# A nanobody against a DUF3024 protein from Morganellaceae

The surface this nanobody covers on its target, a DUF3024 domain-containing protein from Morganellaceae, spans helices, strands and the loops beside them. It mixes aromatic and aliphatic side chains with polar groups.

Target sequence: MMESATIKYLVERYINVWMPSGDARDVFSLTYSIRNKTIIITQSGSCCGDKLSMPIIKIKCDCTESNWQLFWFNVDHWVIYDKTRTYSLEEALTVIDEDDSSYFFG

Starting nanobody: QWQLVESGGGLVQAGGSLRLSCTASGFKGKILAMGWYRQTAGNEREWVAFILIMGMEIYADSVKGRFTISRDNAKNTVYLQMNSLKPEDTAVYYCAALSRGVKELSWGQGTPVTVSS

Predicted structure:
């Protein structure tokens, strides 16, 4: 069973690879939330005080098996990436990073 | 080596239109965002419009409703359609891109736009 602090560390490490610095954060940033073993990663951009956000990735723990399911955001709803498979958290982050089918990052 | 190649600038009368384009090539990582800043003499660069990797479009208040950003995925190109141009839109327009794995925007050489009254 993975501790909450470990989940937070892995997600933050992953996001840090993508996160820009300085003025570029106004153009593109990632945020995350973790609630009830559900991780949502959100893409954000802002200008002149106006901020727009769109969720892009959901990683949800299967509480009965302690494994993770992966979802991508299709316009206005979540679509499971592969309903026949669950992942470790590190595997899920790797699949997202590779994005072979261009579901998560277009 | 990466490149950002802008085109479409020029001289136009107020009320007219121009279409800028910017083509990206040679970037090692995925492009997370592309768009434009603009700059007038003696001033800092001003954010204009960006399109993010998932298609989200973000505009400065001064151009909302007049400018439209769009993307051609096959050509790795973004366009800025500038309508109802005003003399205050006169500036050098710089294409900018943010690729995965870098911490700062990449910049084009700029394309001048002049809107005469």
């Amino acid at each position: 069973m993975m501790e909450s602090a470990t989940i937070k560390y892995l997600v933050e490490r992953y996001i840090n690879v993508w996160m820009p610095s300085g003025d570029a954060r106004d153009v593109f940033s990632l945020t995350y939330s973790i609630r009830n073993k559900t991780i949502i990663i959100t893409q954000s951009g802002s200008c002149c005080g106006d901020k727009l956000s769109m969720p892009i990735i959901k990683i949800k723990c299967d509480c009965t098996e302690s494994n993770w399911q992966l979802f991508w955001f299709n316009v206005d709803h979540w679509v499971i990436y592969d309903k026949t498979r669950t992942y470790s958290l590190e595997e899920a982050l790797t699949v997202i990073d590779e994005d072979d089918s261009s579901y998560f990052f277009g | 080596q990466w490149q950002l190649v802008e085109s479409g600038g020029g001289l136009v009368q107020a009320g007219g239109s121009l279409r800028l384009s910017c083509t990206a090539s040679g970037f090692k990582g995925k492009i997370l965002a592309m768009g434009w800043y603009r700059q007038t003499a003696g001033n800092e660069r001003e954010w204009v419009a960006f399109i993010l990797i998932m298609g989200m479009e973000i505009y400065a208040d001064s151009v909302k409703g007049r400018f439209t950003i769009s993307r051609d995925n096959a050509k790795n190109t973004v366009y800025l359609q500038m309508n109802s141009l005003k003399p205050e839109d006169t500036a050098v327009y710089y294409c900018a891109a943010l690729s995965r794995g870098v911490k700062e925007l990449s910049w084009g050489q700029g394309t001048p736009v002049t809107v005469s009254s």

Residues are numbered sequentially along each chain, not by an antibody scheme. Every structure and change in binding here is computed, and none is measured at the bench.

At the start, the binder's CDR1 rests on target Trp18 and Phe28. CDR2 lies across the target strands carrying Gln43 and Met54, while CDR3 extends from target Val27 to Trp18 and Asp97. Each mutant is made from the best design so far, called the baseline, and compared with it. All mutations are in the binder.

## CDR3 and the target helices

What does K103L/L105M do in CDR3?

Result: It scores about level with the baseline. Binder Leu103 keeps the backbone-to-backbone hydrogen bond with target Ser21 and trades the lysine's other contacts there for packing on Pro20. Binder Met105 reaches target Ala24 as well as Val27, to no evident benefit.

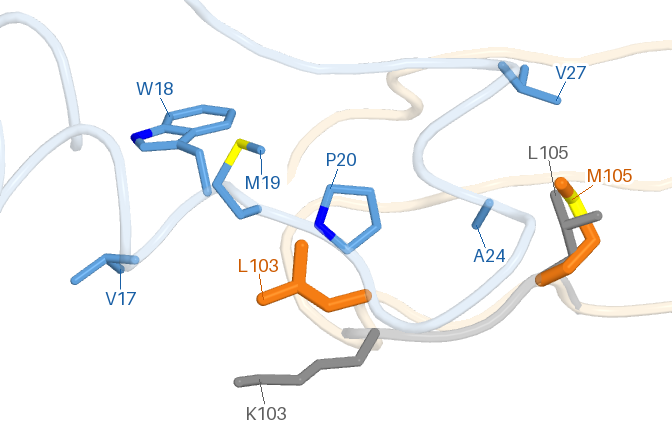
K103L/L105M near target Pro20, Ala24 and Val27, with the old binder overlaid on the new pose, old side chains in gray, new ones in orange and target residues in blue. These views use one predicted model apiece and draw its polar contacts as dashes; the text counts only contacts that most of the models share.

How does L98E/R100Y fare?

Result: This mutant is expected to be a weaker binder. In the baseline, binder Leu98 sits among target Pro20, Ala24 and Phe28, and binder Arg100 lies on target Trp18 and forms a salt bridge with Asp97. A carboxylate in the leucine's nonpolar niche could be costly, but the mutant cannot be placed reliably, so its contacts are unknown.

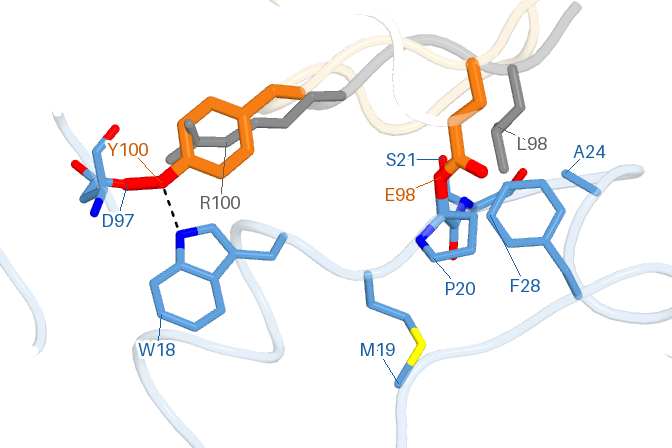
L98E/R100Y with target Trp18, Pro20, Ala24, Phe28 and Asp97.

What follows from R100L/V102D?

Result: Predicted binding hardly changes. Binder Leu100 stays against target Trp18 but gives up the salt bridge and hydrogen bond to Asp97. Binder Val102 only grazes target Pro20, and the aspartate replacing it finds no lasting partner.

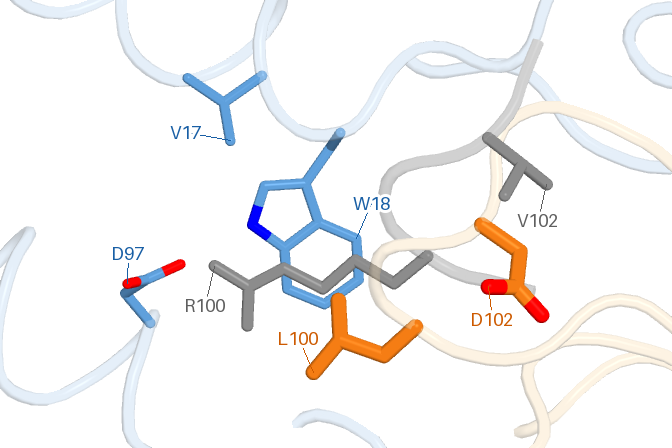
R100L/V102D beside target Val17, Trp18 and Asp97.

And if the pair is F50I/R100L?

Result: The mutant scores on a par with the baseline. In CDR2, binder Ile50 covers target Val27 as the phenylalanine does, so an aromatic ring seems dispensable here. Binder Leu100 again keeps target Trp18 and loses Asp97. The starting design remains the baseline.

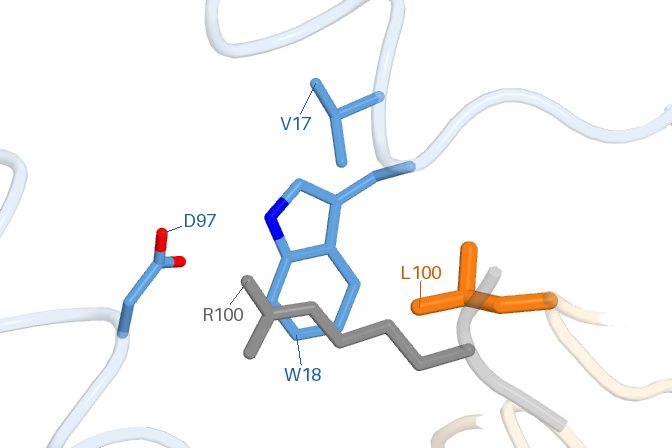
R100L with target Val17, Trp18 and Asp97.

## CDR2 and CDR3 around the target's aromatic residues

What happens with two lysines, M54K/R100K?

Result: The mutant scores far above the baseline and replaces it. Binder Met54 packs among target Gln43, Met54, Ile56, Phe104 and Phe105. The lysine in its place still lies along target Met54 and hydrogen-bonds to the backbone of target Phe73 and Tyr103. A long carbon chain ending in an ammonium group plausibly suits a site with nonpolar walls and carbonyl oxygens beyond them.

Next door, binder Ile53 gains packing and a backbone hydrogen bond with target Gln43. Binder Lys100 keeps target Trp18 and the Asp97 salt bridge. The new contacts cluster around position 54, although neither mutation is tested alone.

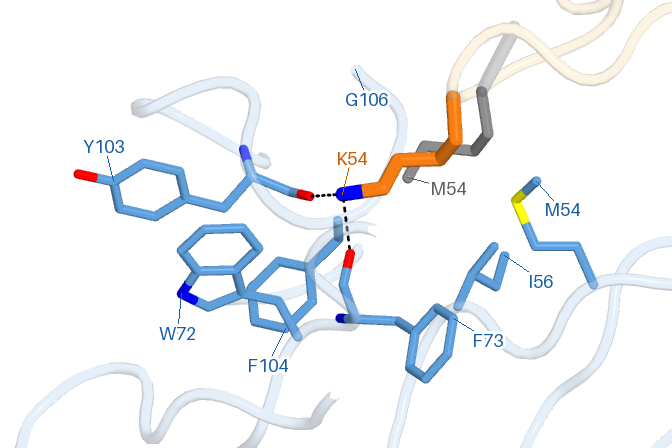
M54K among target Met54, Phe73, Tyr103 and Phe104.

Where does E57D/L98F land?

Result: It scores below the new baseline. Binder Phe98 adds target Ala24 to the leucine's contacts with Pro20 and Phe28, and position 57 remains at the fringe. Binder Leu52 and Ile53 both lose target Phe28, which suggests that the larger ring may crowd CDR2 away from it.

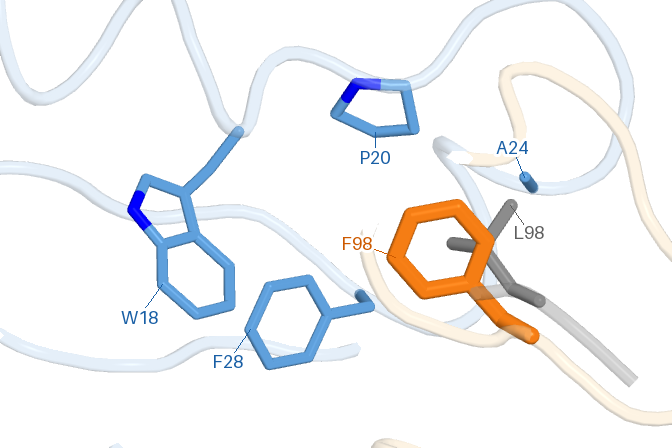
L98F next to target Trp18, Pro20, Ala24 and Phe28.

What is the effect of E57I/K100I?

Result: Binding is expected to stay much the same. Binder position 57 only brushes target Leu52, whether it is charged or nonpolar. Binder Ile100 cannot form the lysine's salt bridge with target Asp97, but it still leans on Trp18.

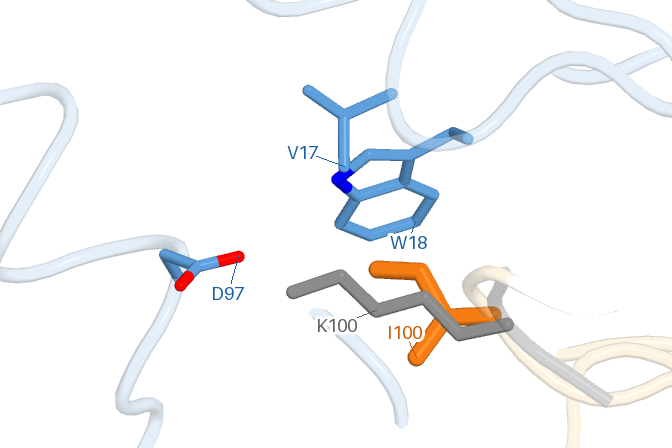
K100I near target Val17, Trp18 and Asp97.

How does CDR2 respond to L52Y/I53V?

Result: A weaker binder is expected. Binder Tyr52 keeps target Phe28 and hydrogen-bonds to the Val27 backbone, but leaves Gln43. Binder Ile53 touches target Phe28, Gln43, Ile56 and Phe105, whereas the shorter valine meets only Gly106 and lacks the backbone bond to Gln43. These losses probably outweigh the gains, and either mutation could be responsible.

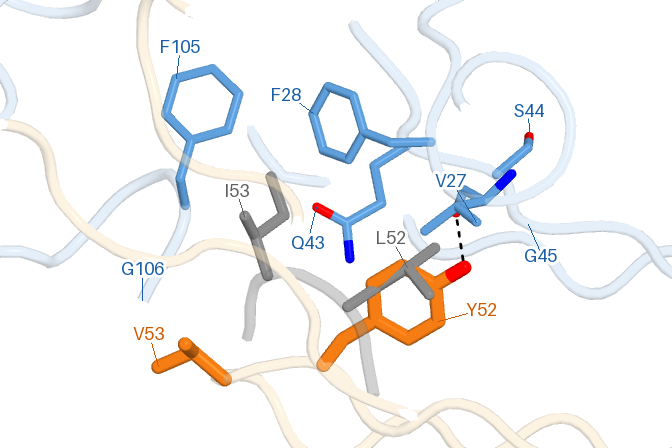
L52Y/I53V with target Val27, Phe28, Gln43, Phe105 and Gly106.

What does K100I do by itself?

Result: It scores about even with the baseline, so binder Lys100 stays. Contact with target Trp18 again survives while the bridge to Asp97 goes. Water may compete for the charged groups and make their pairing worth little here.

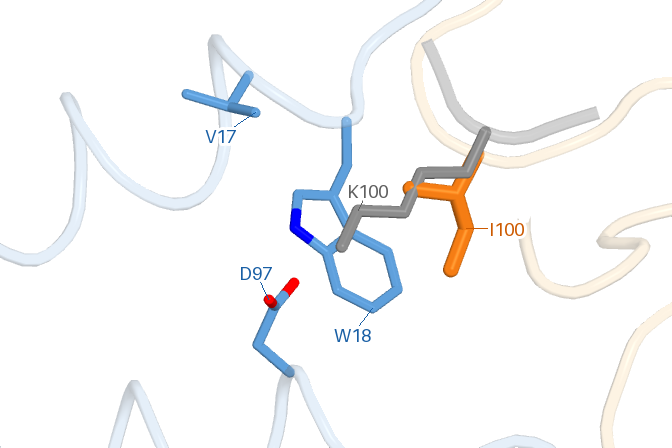
K100I beside target Val17, Trp18 and Asp97.

What comes of L52N/G101T?

Result: This pair scores far below the baseline. Binder Asn52 retains target Gln43 but loses Phe28, and neighboring binder Ile53 lets go of both. A small polar amide is probably a poor substitute for leucine against an aromatic ring. Binder position 101 goes from skimming target Val17 to no stable contact, and losing glycine's flexibility could also matter.

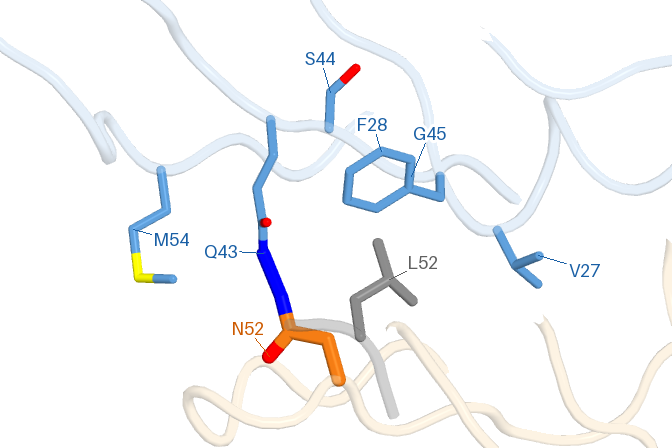
L52N near target Val27, Phe28 and Gln43.

How does M56D compare?

Result: It is expected to be a much weaker binder. Binder Met56 spreads over target Gln43, Ser44, Leu52, Ser53 and Met54, of which aspartate reaches only Leu52. Binder Leu52 and Ile53 also lose target Phe28, and the backbone bond to target Gln43 disappears. A short, charged side chain seems unable to cover these strands and support the rest of CDR2.

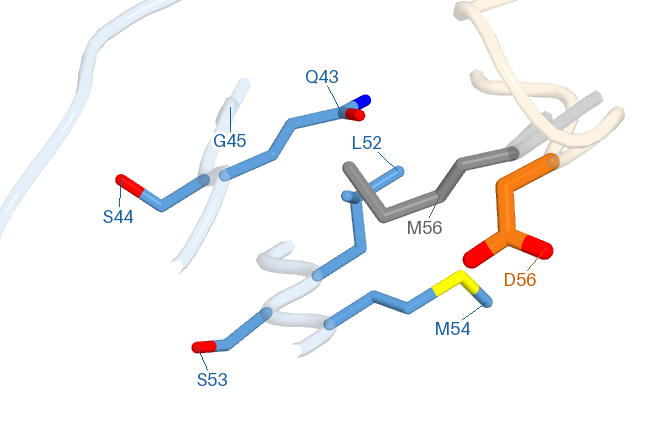
M56D over target Gln43, Ser44, Leu52, Ser53 and Met54.

## CDR1 and CDR3 at target Trp18

What about L32I/K100R?

Result: The mutant scores above the baseline and takes its place. Binder Ile32 rests on target Trp18 and Phe28 as the leucine does, and the restored Arg100 keeps target Trp18 and the Asp97 salt bridge. The contacts do not explain the gain or show which mutation supplies it.

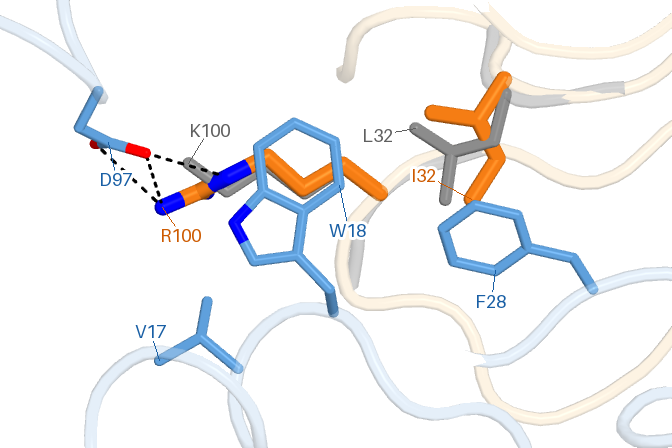
L32I/K100R with target Val17, Trp18, Phe28 and Asp97.

## CDR2 along the target strands

Where does L52M stand?

Result: It scores below the baseline. Binder Met52 touches target Val27 and Gly45 instead of the leucine's partner, target Phe28. Being nonpolar is apparently not enough, and leucine's branched shape may fit the ring better.

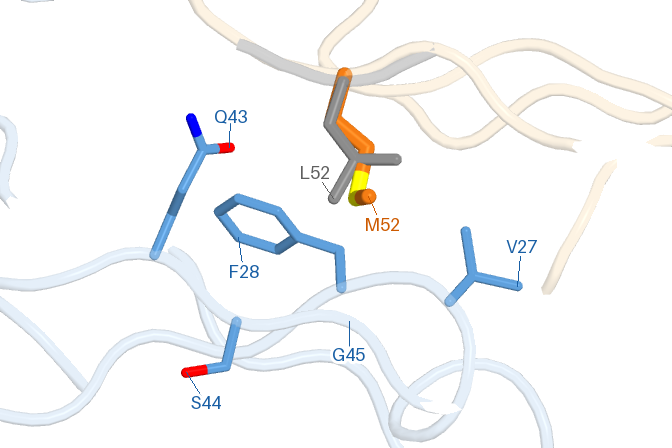
L52M beside target Val27, Phe28 and Gly45.

What does I58L change?

Result: Predicted binding holds steady, and the baseline is kept. Either isomer at binder position 58 covers target Gly45 and Leu52. A salt bridge from binder Lys64 to target Asp50 is lost at no apparent cost.

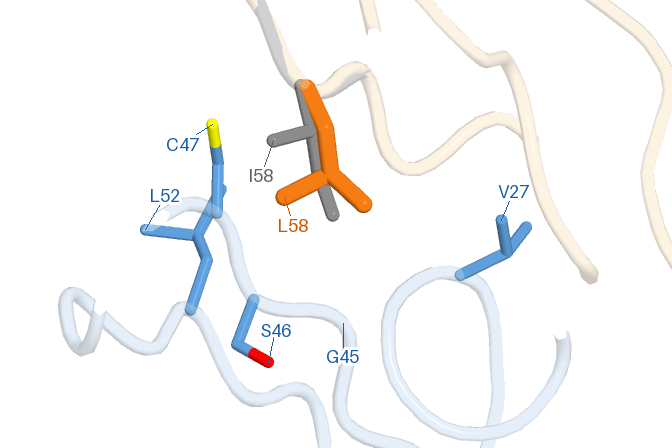
I58L near target Gly45, Ser46, Cys47 and Leu52.

What happens with I53L?

Result: This mutant is expected to be a stronger binder and becomes the baseline. Binder Leu53 keeps target Phe28, Gln43 and Phe105, including the backbone bond to Gln43, and also reaches Trp18. Binder Leu52 gains target Gln43, and binder Lys54 adds a backbone-to-backbone hydrogen bond with target Phe105, though binder Lys64 loses its bridge to target Asp50. Moving the branch one carbon outward may let the loop settle more closely.

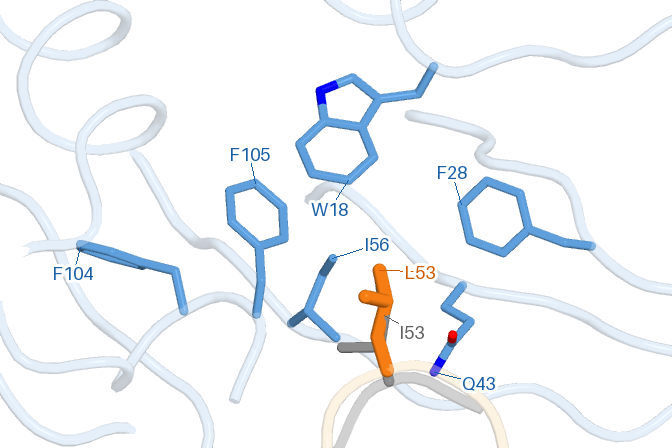
I53L among target Trp18, Phe28, Gln43 and Phe105.

## CDR3 near target Asp97

How does R100P/V102D fare?

Result: It scores below the baseline. Binder Pro100 keeps target Trp18 but loses Val17 and the Asp97 salt bridge, while position 102 stays peripheral. Binder Lys30 also loses a hydrogen bond to the backbone of target Gly106. Since R100L/V102D is tolerated on an earlier baseline, proline's rigid backbone may be the difficulty.

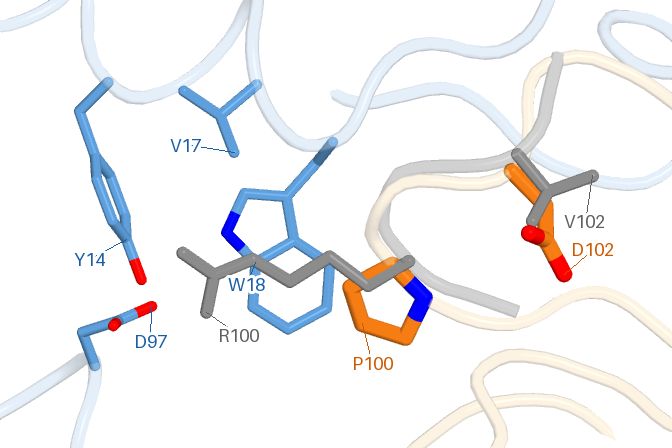
R100P/V102D with target Tyr14, Val17, Trp18 and Asp97.

What follows from Y59G/R100Q?

Result: Weaker binding is expected. Binder Gln100 stays on target Trp18, loses Val17 and exchanges the Asp97 salt bridge for a hydrogen bond. Binder position 59 has no lasting target contact either way, but glycine there might loosen CDR2, so the cause is uncertain.

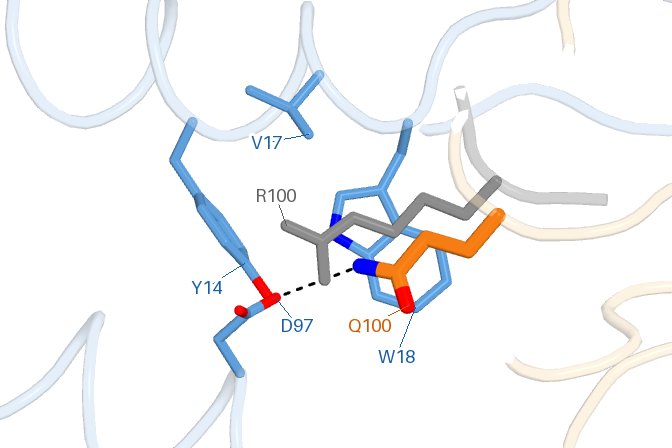
R100Q beside target Tyr14, Val17, Trp18 and Asp97.

## The whole interface

The best design carries L32I/I53L/M54K. It scores far above the start, and its interface is predicted with confidence.

Final nanobody: QWQLVESGGGLVQAGGSLRLSCTASGFKGKIIAMGWYRQTAGNEREWVAFILLKGMEIYADSVKGRFTISRDNAKNTVYLQMNSLKPEDTAVYYCAALSRGVKELSWGQGTPVTVSS

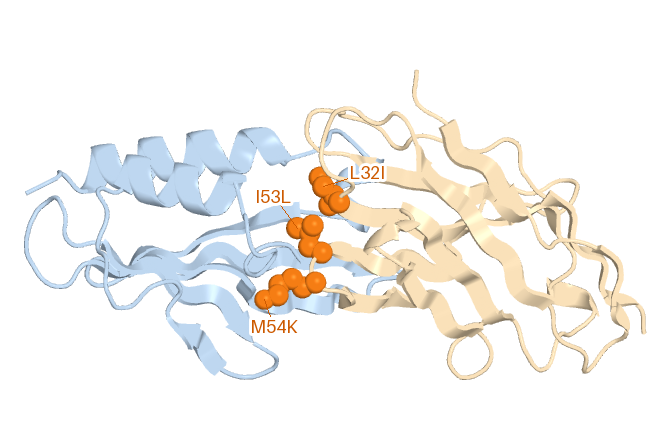
The final complex, with the target in pale blue, the binder in pale orange and the L32I/I53L/M54K side chains as orange spheres.

The predictions favor an interface carried by CDR2. Leucines at binder positions 52 and 53 cover target Phe28 and Gln43, lysine at 54 reaches the backbone of target Phe73 and Tyr103, and methionine at 56 spans the target strands. Binder Ile32 and Leu98 add aliphatic packing around target Phe28.

Binder position 100 is more forgiving. Arginine pairs with target Asp97 while lying on Trp18, yet leucine and isoleucine are tolerated on earlier baselines without that bridge. The predictions disfavor aspartate at 56 and every mutant that replaces binder Leu52. With less certainty, because they come with other mutations, they also argue against a charged or bulky residue at 98 and proline at 100.